# Edits to a minibinder for a Heterotrichida methyltransferase small domain-containing protein

Target, methyltransferase small domain-containing protein from Heterotrichida: MVWDASLILAKFLYCNKDLVFSKATTVLEVGSGTGICGLACALMEPKLRVYLSDLRSHLPLIQTNIDINATSNVSCGEIDWFNPGNPGTFDLIIGSDVVYEPDLFEPLLDTLDVLSTKNTVILLCNELRMTRDLGFYKLAEKKGWTLTILPEHLQDKEYFSHECPIMRFTKNR

Starting binder: MSPDDEVTVRVLSRFRDDDGRDRVRLITLGFFRDDDGPHILSVDIEDFDADDLDDILERLFNN

Structure prediction before any mutation:
């Protein structure tokens, strides 16, 4: 189920908010969908400034969900992975179920690079549906990202799946 | 329990059901923390006809 990765990530963020948010001020969610993970961050930690991104066609729904939760520290906008522009850089970048289409692998990684500094932490939670999905992680390493699967003890026993790992990405440079 | 110990997130999504009808899904996540640590209290999912979207929004904004 597509939203299962979102629940896994949201629970991880809640259980580890002091570790994850201690040095973060700005948060980006890529491929936000409903925005549930980014909205959870904003509600968990009011000091954060959270930006929910997706394609333009998804923004009306995302804005509705921002309004439903009455969050003042959240905004949304378009980030097209084929043409991300220059929306700035972020301290923390999150995403769930954003790895499913091979044609999008390189655009996503290039987008993440433009949006990151050497201090940025990226947390992606993706369901491993097919062997080709592992090709995303291999491409990321080839492009200079350092990847770490988060340890099992930092994740909730009820909301953890070996088929939906949380991967941390950091820049080598 | 303080308000900072409880977080509720509500989101709408759209999907098409097995019969091809347009649907709206309301997902509610409840998180809380007690003496034993953080928990997820609930994951509630409600599915509606897309035609009911205005009524759903009125309910959410008036509560």
């Amino acid at each position: 189920m597509v939203w299962d990765a979102s629940l896994i990530l949201a629970k991880f963020l809640y259980c580890n908010k002091d570790l994850v948010f201690s040095k973060a001020t700005t948060v980006l969610e890529v491929g936000s969908g409903t925005g549930i993970c980014g909205l959870a961050c904003a509600l968990m930690e009011p000091k954060l400034r959270v930006y929910l991104s997706d394609l333009r066609s998804h923004l009306p729904l995302i804005q509705t969900n921002i309004d439903i939760n009455a969050t003042s520290n959240v905004s949304c906008g378009e980030i097209d992975w084929f043409n991300p522009g220059n929306p700035g850089t972020f301290d923390l970048i999150i995403g769930s179920d954003v790895v499913y289409e091979p044609d999008l692998f390189e655009p996503l990684l290039d987008t993440l690079d433009v949006l990151s500094t050497k201090n940025t932490v990226i947390l992606l939670c993706n369901e491993l549906r097919m062997t080709r999905d592992l090709g995303f992680y291999k491409l990321a390493e080839k492009k200079g990202w350092t990847l770490t699967i988060l340890p099992e003890h930092l994740q909730d026993k009820e909301y953890f799946s070996h088929e939906c790992p949380i991967m941390r990405f950091t820049k080598n440079r | 329990m303080s308000p900072d110990d409880e977080v509720t997130v509500r989101v709408l999504s759209r999907f098409r059901d097995d019969d091809g009808r347009d649907r709206v899904r309301l997902i509610t996540l409840g998180f809380f923390r007690d003496d034993d640590g953080p928990h997820i209290l609930s994951v509630d999912i409600e599915d509606f006809d897309a035609d009911d979207l205005d009524d759903i929004l009125e309910r959410l904004f008036n509560n």

All structures and binding effects described here were computed rather than measured.

1. The first candidate changed the binder's L to G at position 12 and F to I at 61, and the predicted verdict for binding was no change. On strand 1, G12 lost contact with target I68 but kept the hydrogen bond to target N65, which required only backbone. In the binder's helix, I61 still met target D67 and I68. The starting design remained the reference, the best design so far.

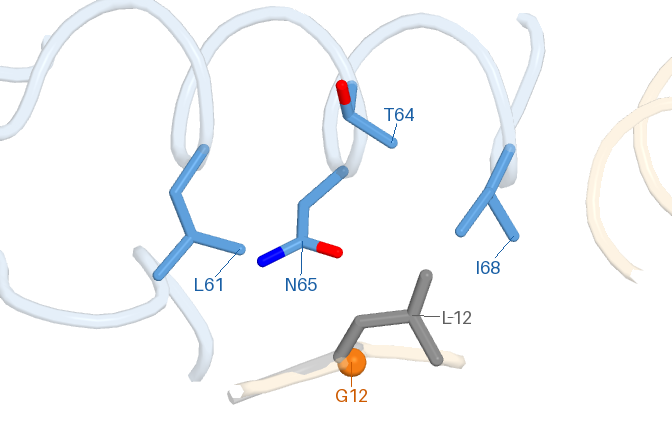
L to G at position 12 near target N65 and I68, with the old side chain gray, the new one orange and target residues blue. Only one of the repeated predictions is pictured each time, with dashes for its possible hydrogen bonds; a bond that most other predictions lack is treated as absent in the text.

2. Looking at V to I at position 7, F to Y at 32, H to R at 39 and L to F at 53, the predicted binding verdict was favorable. I7 added target Y14 to its contacts with L43 and M44. On strand 3, where H39 had only grazed the target, the longer R39 lay against Y14 and C15 and hydrogen-bonded to the C15 backbone. Binder F31 gained target A40 and M44, although positions 32 and 33 lost backbone bonds to Y14, and F53 made no lasting contact. No edit could be credited alone, and all four entered the new reference.

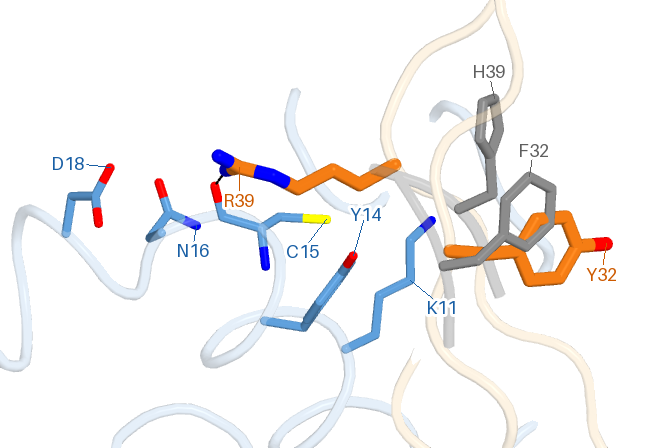
H to R at position 39 and F to Y at 32, with target Y14, C15 and D18.

3. When V to I at position 11, L to F at 29, P to V at 38 and L to N at 60 were applied, binding was predicted to weaken. The bulkier I11 and F29 found no new partners, meeting target T34, I36 and N65, and L7 and I36, respectively. Position 38 stayed off the target. Polar N60 lost target I68, as did binder L57, so poorer hydrophobic cover there or crowding near I36 may have contributed. The reference was kept.

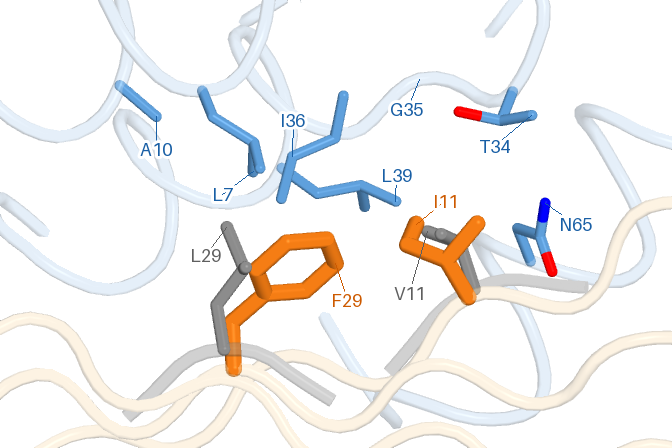
V to I at position 11 and L to F at 29, around target L7, T34 and I36.

4. When D to S at position 5, L to N at 29, F to L at 31 and L to F at 41 were modeled, the complex was greatly destabilized. No reliable placement of the binder emerged, so only the old contacts offered clues. On strand 2, L29 had covered target L7 and I36, and F31 had spanned A10, Y14, A40 and M44. Making one polar and the other smaller plausibly undermined this hydrophobic patch, though a larger residue beside target K11 at position 41 could also have mattered. The edits were dropped.

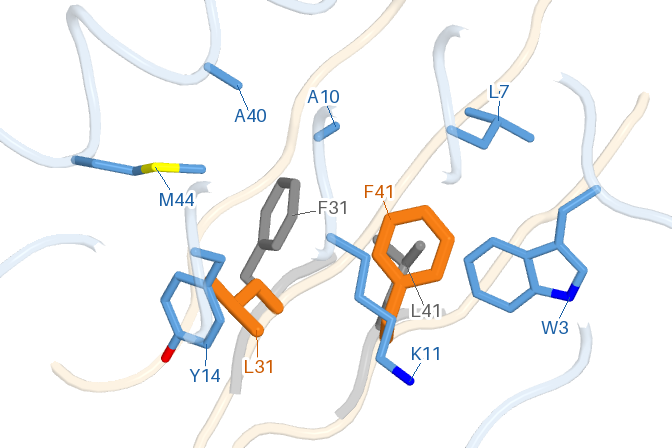
L to F at position 41 and F to L at 31, overlaid on the reference pose near target K11, Y14 and M44.

5. With S to K at position 13 and P to K at 38 introduced, the predicted verdict for binding was improvement. S13 had only skimmed target T34 and L61, whereas K13 rested against T34, presumably through its long aliphatic stem. K38 came just within reach of target D156. Their opposite charges may have helped, but no salt bridge appeared. The pair was carried forward as the new reference.

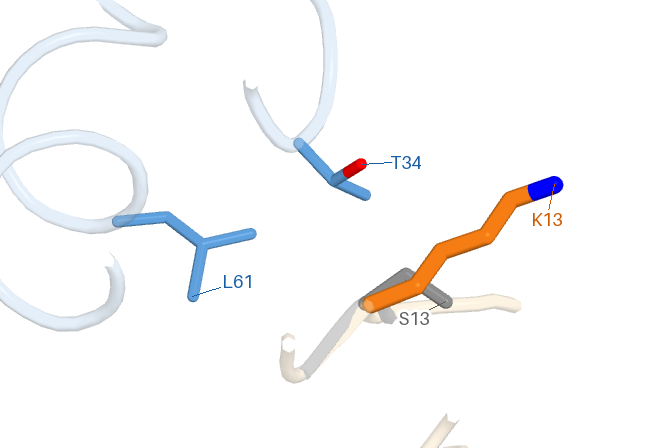
S to K at position 13, beside target T34 and L61.

6. For I to V at position 40 and L to K at 57, the computed binding verdict was neutral. Position 40 only brushed target K11 and Y14 with either side chain. In the helix, K57 kept target T64 but lost I68, suggesting that this hydrophobic contact was dispensable. The reference stood.

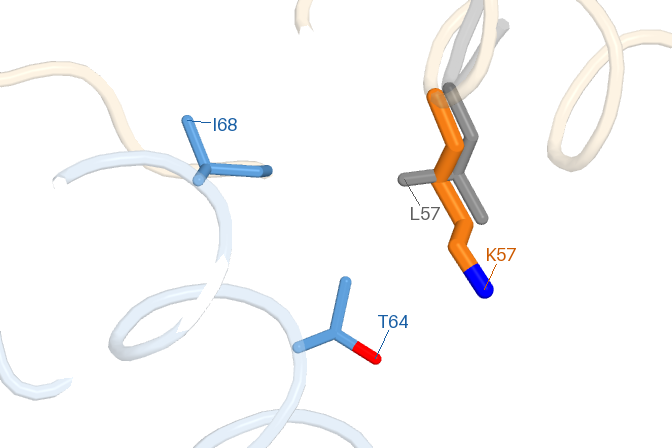
L to K at position 57, with target T64 and I68.

7. When D to N at position 5, K to E at 13, L to K at 29 and F to L at 31 were applied, predicted binding weakened sharply. N5 lost a marginal contact with target Y14, and E13 still met T34. K29 kept target L7 and I36 but brought a charge to these nonpolar residues. L31 retained Y14 and M44 while losing A10 and A40. As in candidate 4, positions 29 and 31 were likely causes but could not be separated. Nothing was retained.

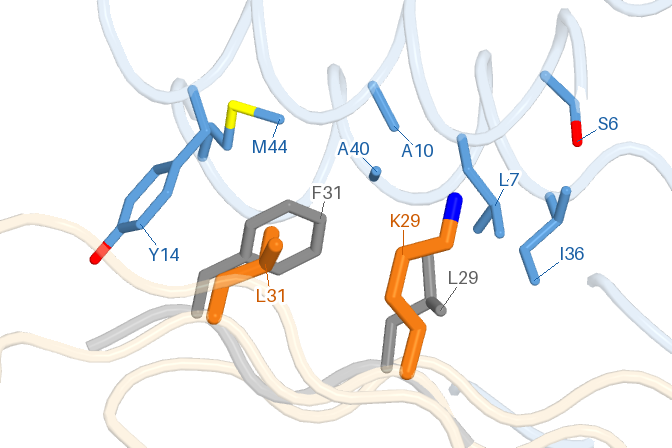
F to L at position 31 and L to K at 29, among target L7, A10, Y14, I36, A40 and M44.

8. Modeling V to A at position 9, R to H at 10, I to V at 27 and L to M at 41 left the complex essentially unaffected. The small A9 lost target A40 and most contact with L43. H10 preserved the backbone bond to target N69 and added I68, while V27 still met I36. Flexible M41 exchanged target Y159, including a backbone bond, for W3, L7 and A10, keeping K11. Gains may have offset losses, and the reference stayed.

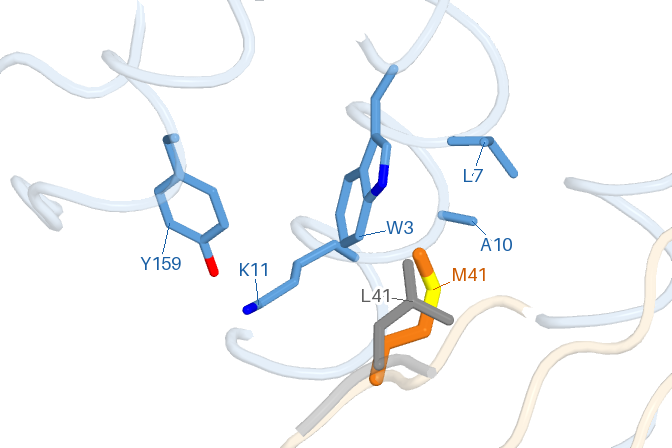
L to M at position 41, with target W3, L7, A10, K11 and Y159.

9. With K to A at position 13, L to T at 29, Y to F at 32 and L to V at 60, the predicted verdict was no change in binding. A13 largely withdrew from target T34, and T29 kept I36 but lost L7. F32 held the backbone bond to target Y14 that Y32 had regained in the reference, and V60 still met I68. Position 29 thus tolerated a small, partly polar residue with F31 intact. The reference was not replaced.

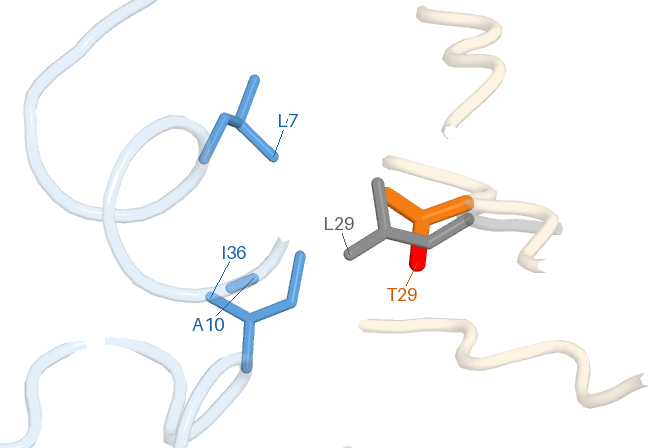
L to T at position 29, near target L7, A10 and I36.

10. Looking at D to I at position 4, I to T at 7, I to V at 40 and F to R at 61, the predicted binding verdict was neutral. Positions 4 and 40 had little contact to lose. T7 kept target L43 but not M44, while binder V9 gained L39. R61 left target I68 and only grazed D67, forming no salt bridge despite its charge. None of the edits was adopted.

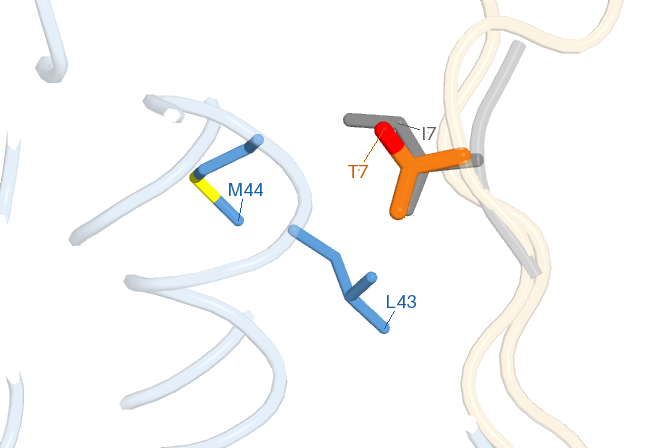
I to T at position 7, beside target L43 and M44.

11. When K to M at position 13, I to S at 27, L to T at 60 and F to I at 61 were applied, binding was expected to persist about unchanged. M13 met target T34 as lysine had, suggesting that this contact needed no charge. The short S27 lost target I36, which binder V11 and L29 still covered. T60 and I61 both kept target I68, though I61 lost D67. The reference held.

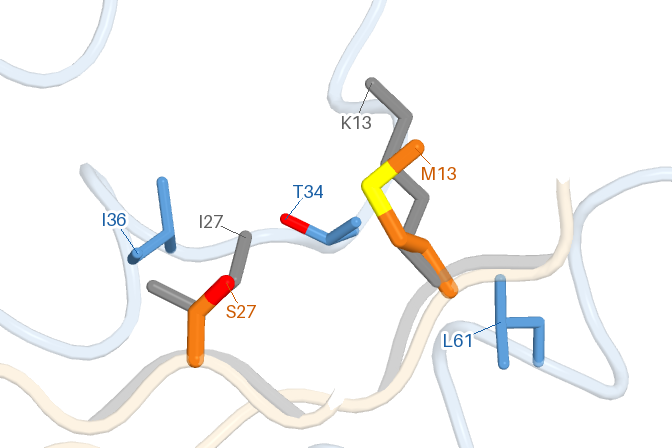
K to M at position 13 and I to S at 27, with target T34, I36 and L61.

12. When I to V at position 7 and R to H at 39 were modeled, restoring the starting residues, the complex was about as stable as before. V7 kept target L43 and M44. In the reference, R39 had hydrogen-bonded to the backbone of target Y14 and C15, touched K17 and formed a salt bridge with D18. H39 gave these up but stayed against Y14 and C15 and made a backbone bond to K11, while binder D5 paired with target K17. Arginine's polar network therefore seemed replaceable, though the reference kept I7 and R39.

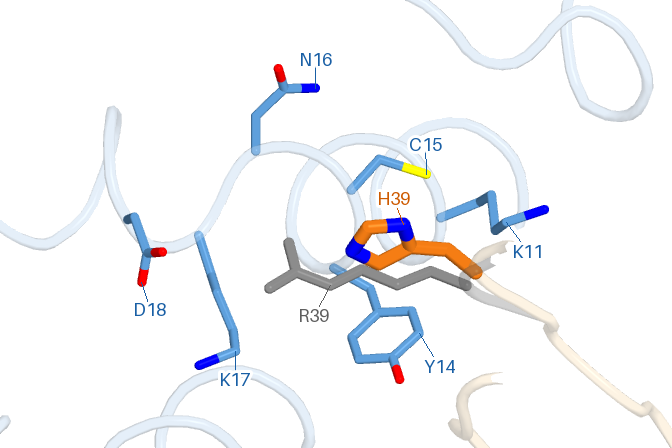
R to H at position 39, with target K11, Y14, C15, K17 and D18.

13. With R to S at position 10, V to D at 11, L to W at 29 and R to V at 39 introduced, the predicted verdict was severe impairment of binding. The binder could not be placed with confidence. V11 had sat among target T34, I36 and N65, where a carboxylate would probably be costly to bury, and W29 may have crowded L7 and I36. V39 could not supply arginine's polar bonds, whereas the bond from position 10 to target N69 had used only backbone. The cause stayed unresolved, and the edits were discarded.

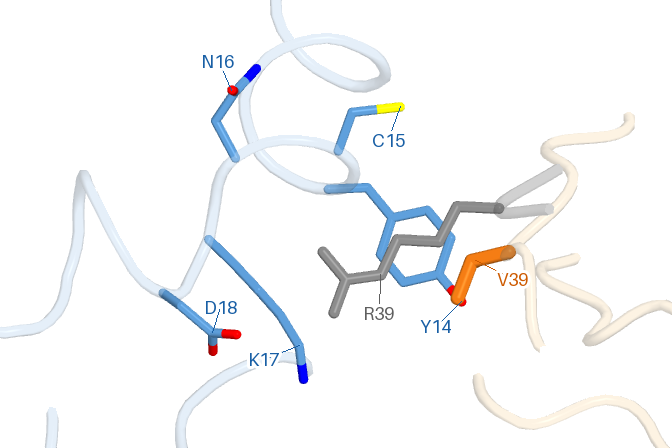
R to V at position 39, overlaid on the reference pose near target Y14, C15 and D18.

14. For I to V at position 7, V to T at 9, V to I at 11 and K to Q at 13, all on strand 1, the computed binding verdict was unfavorable. V7, I11 and Q13 kept the same target partners, so the contacts explained little. T9 traded target A40 for L39 and brought a hydroxyl to a nonpolar surface. I11 had also appeared in candidate 3, hinting at limited room there without proving it. The reference was retained.

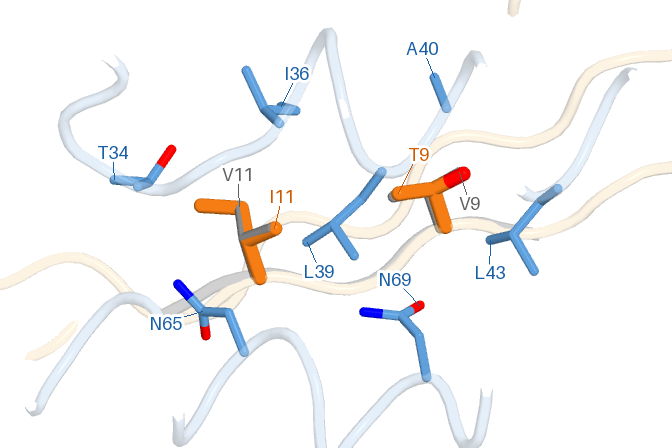
V to I at position 11 and V to T at 9, along target T34, I36, L39, L43 and N65.

15. When D to E at position 4, V to A at 43, F to I at 53 and F to L at 61 were applied, predicted binding stayed about the same. E4 lost a faint contact with target K17, A43 kept W3 but lost L7, and I53 no longer reached target L61. Binder L61 preserved the contacts with target D67 and I68. The lost contacts appeared secondary, and the reference remained.

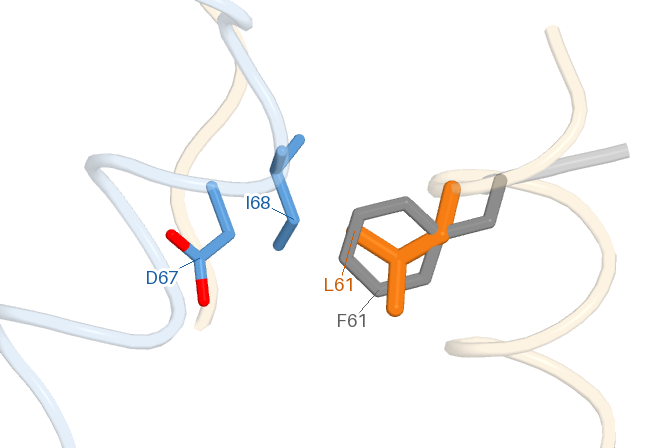
F to L at position 61, with target D67 and I68.

16. Modeling D to I at position 4 and F to V at 61 left the complex largely unaffected. I4, in a loop, had no stable contact, where D4 had just reached target K17. V61 lost target D67 but kept I68, again suggesting that this position needed no aromatic ring. Neither edit was carried forward.

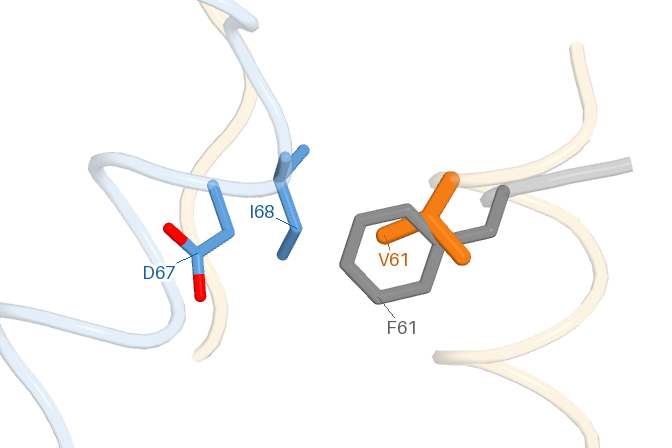
F to V at position 61, next to target D67 and I68.

17. With I to N at position 7 and F to S at 31 introduced, the predicted verdict for binding was impairment. N7 lost target L43 but kept M44 and gained Y14, including a backbone bond. S31 retained only Y14, losing A10, A40 and M44. Binder Y32 and R39 also lost hydrogen bonds, to target Y14 and C15 respectively. Stripping hydrophobic cover from this patch probably outweighed the new bond, and the edits were dropped.

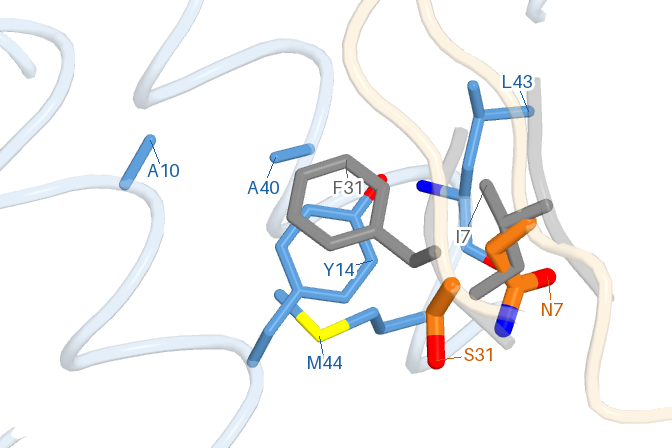
F to S at position 31 and I to N at 7, among target A10, Y14, A40, L43 and M44.

The best design overall was candidate 5, which carried I7, K13, Y32, K38, R39 and F53. It was predicted to bind far better than the start, with a confidently modeled interface.

Final binder: MSPDDEITVRVLKRFRDDDGRDRVRLITLGFYRDDDGKRILSVDIEDFDADDFDDILERLFNN

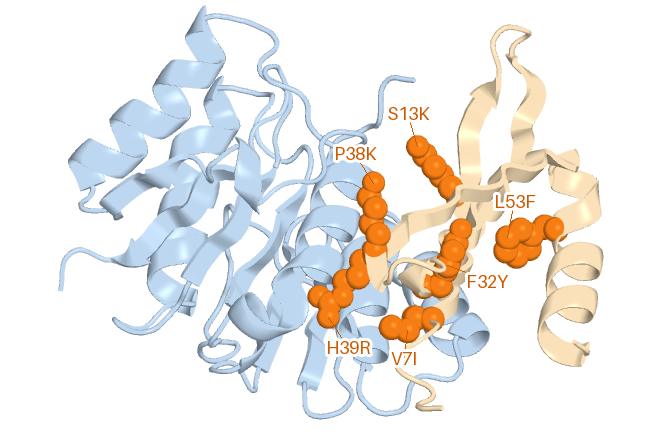
The final complex, with the target pale blue, the binder pale orange and side chains that differ from the start as orange spheres.

The predictions favored hydrophobic strand side chains laid across the target's helices. Binder F31, spanning target A10, Y14, A40 and M44, was the strongest case for a large aromatic: every candidate that replaced it fared worse, although none changed it alone. Position 11 appeared best as valine against target T34, I36 and N65. Leucine suited position 29, which also tolerated threonine, and small or medium nonpolar residues suited 7 and 9, near target L43.

Backbone bonds from binder positions 10, 12 and 32 to target N69, N65 and Y14 survived side-chain changes. The favored design also had R39 near target C15 and D18, L41 against K11 and Y159, and lysines at 13 and 38, though 13, 39 and 41 accepted alternatives. The binder's helix, particularly position 61, was permissive. The predictions argued against shrinking F31, placing charge or extra bulk at 11 or 29, and adding asparagine at 7, 29 or 60, with each warning inferred from combined edits.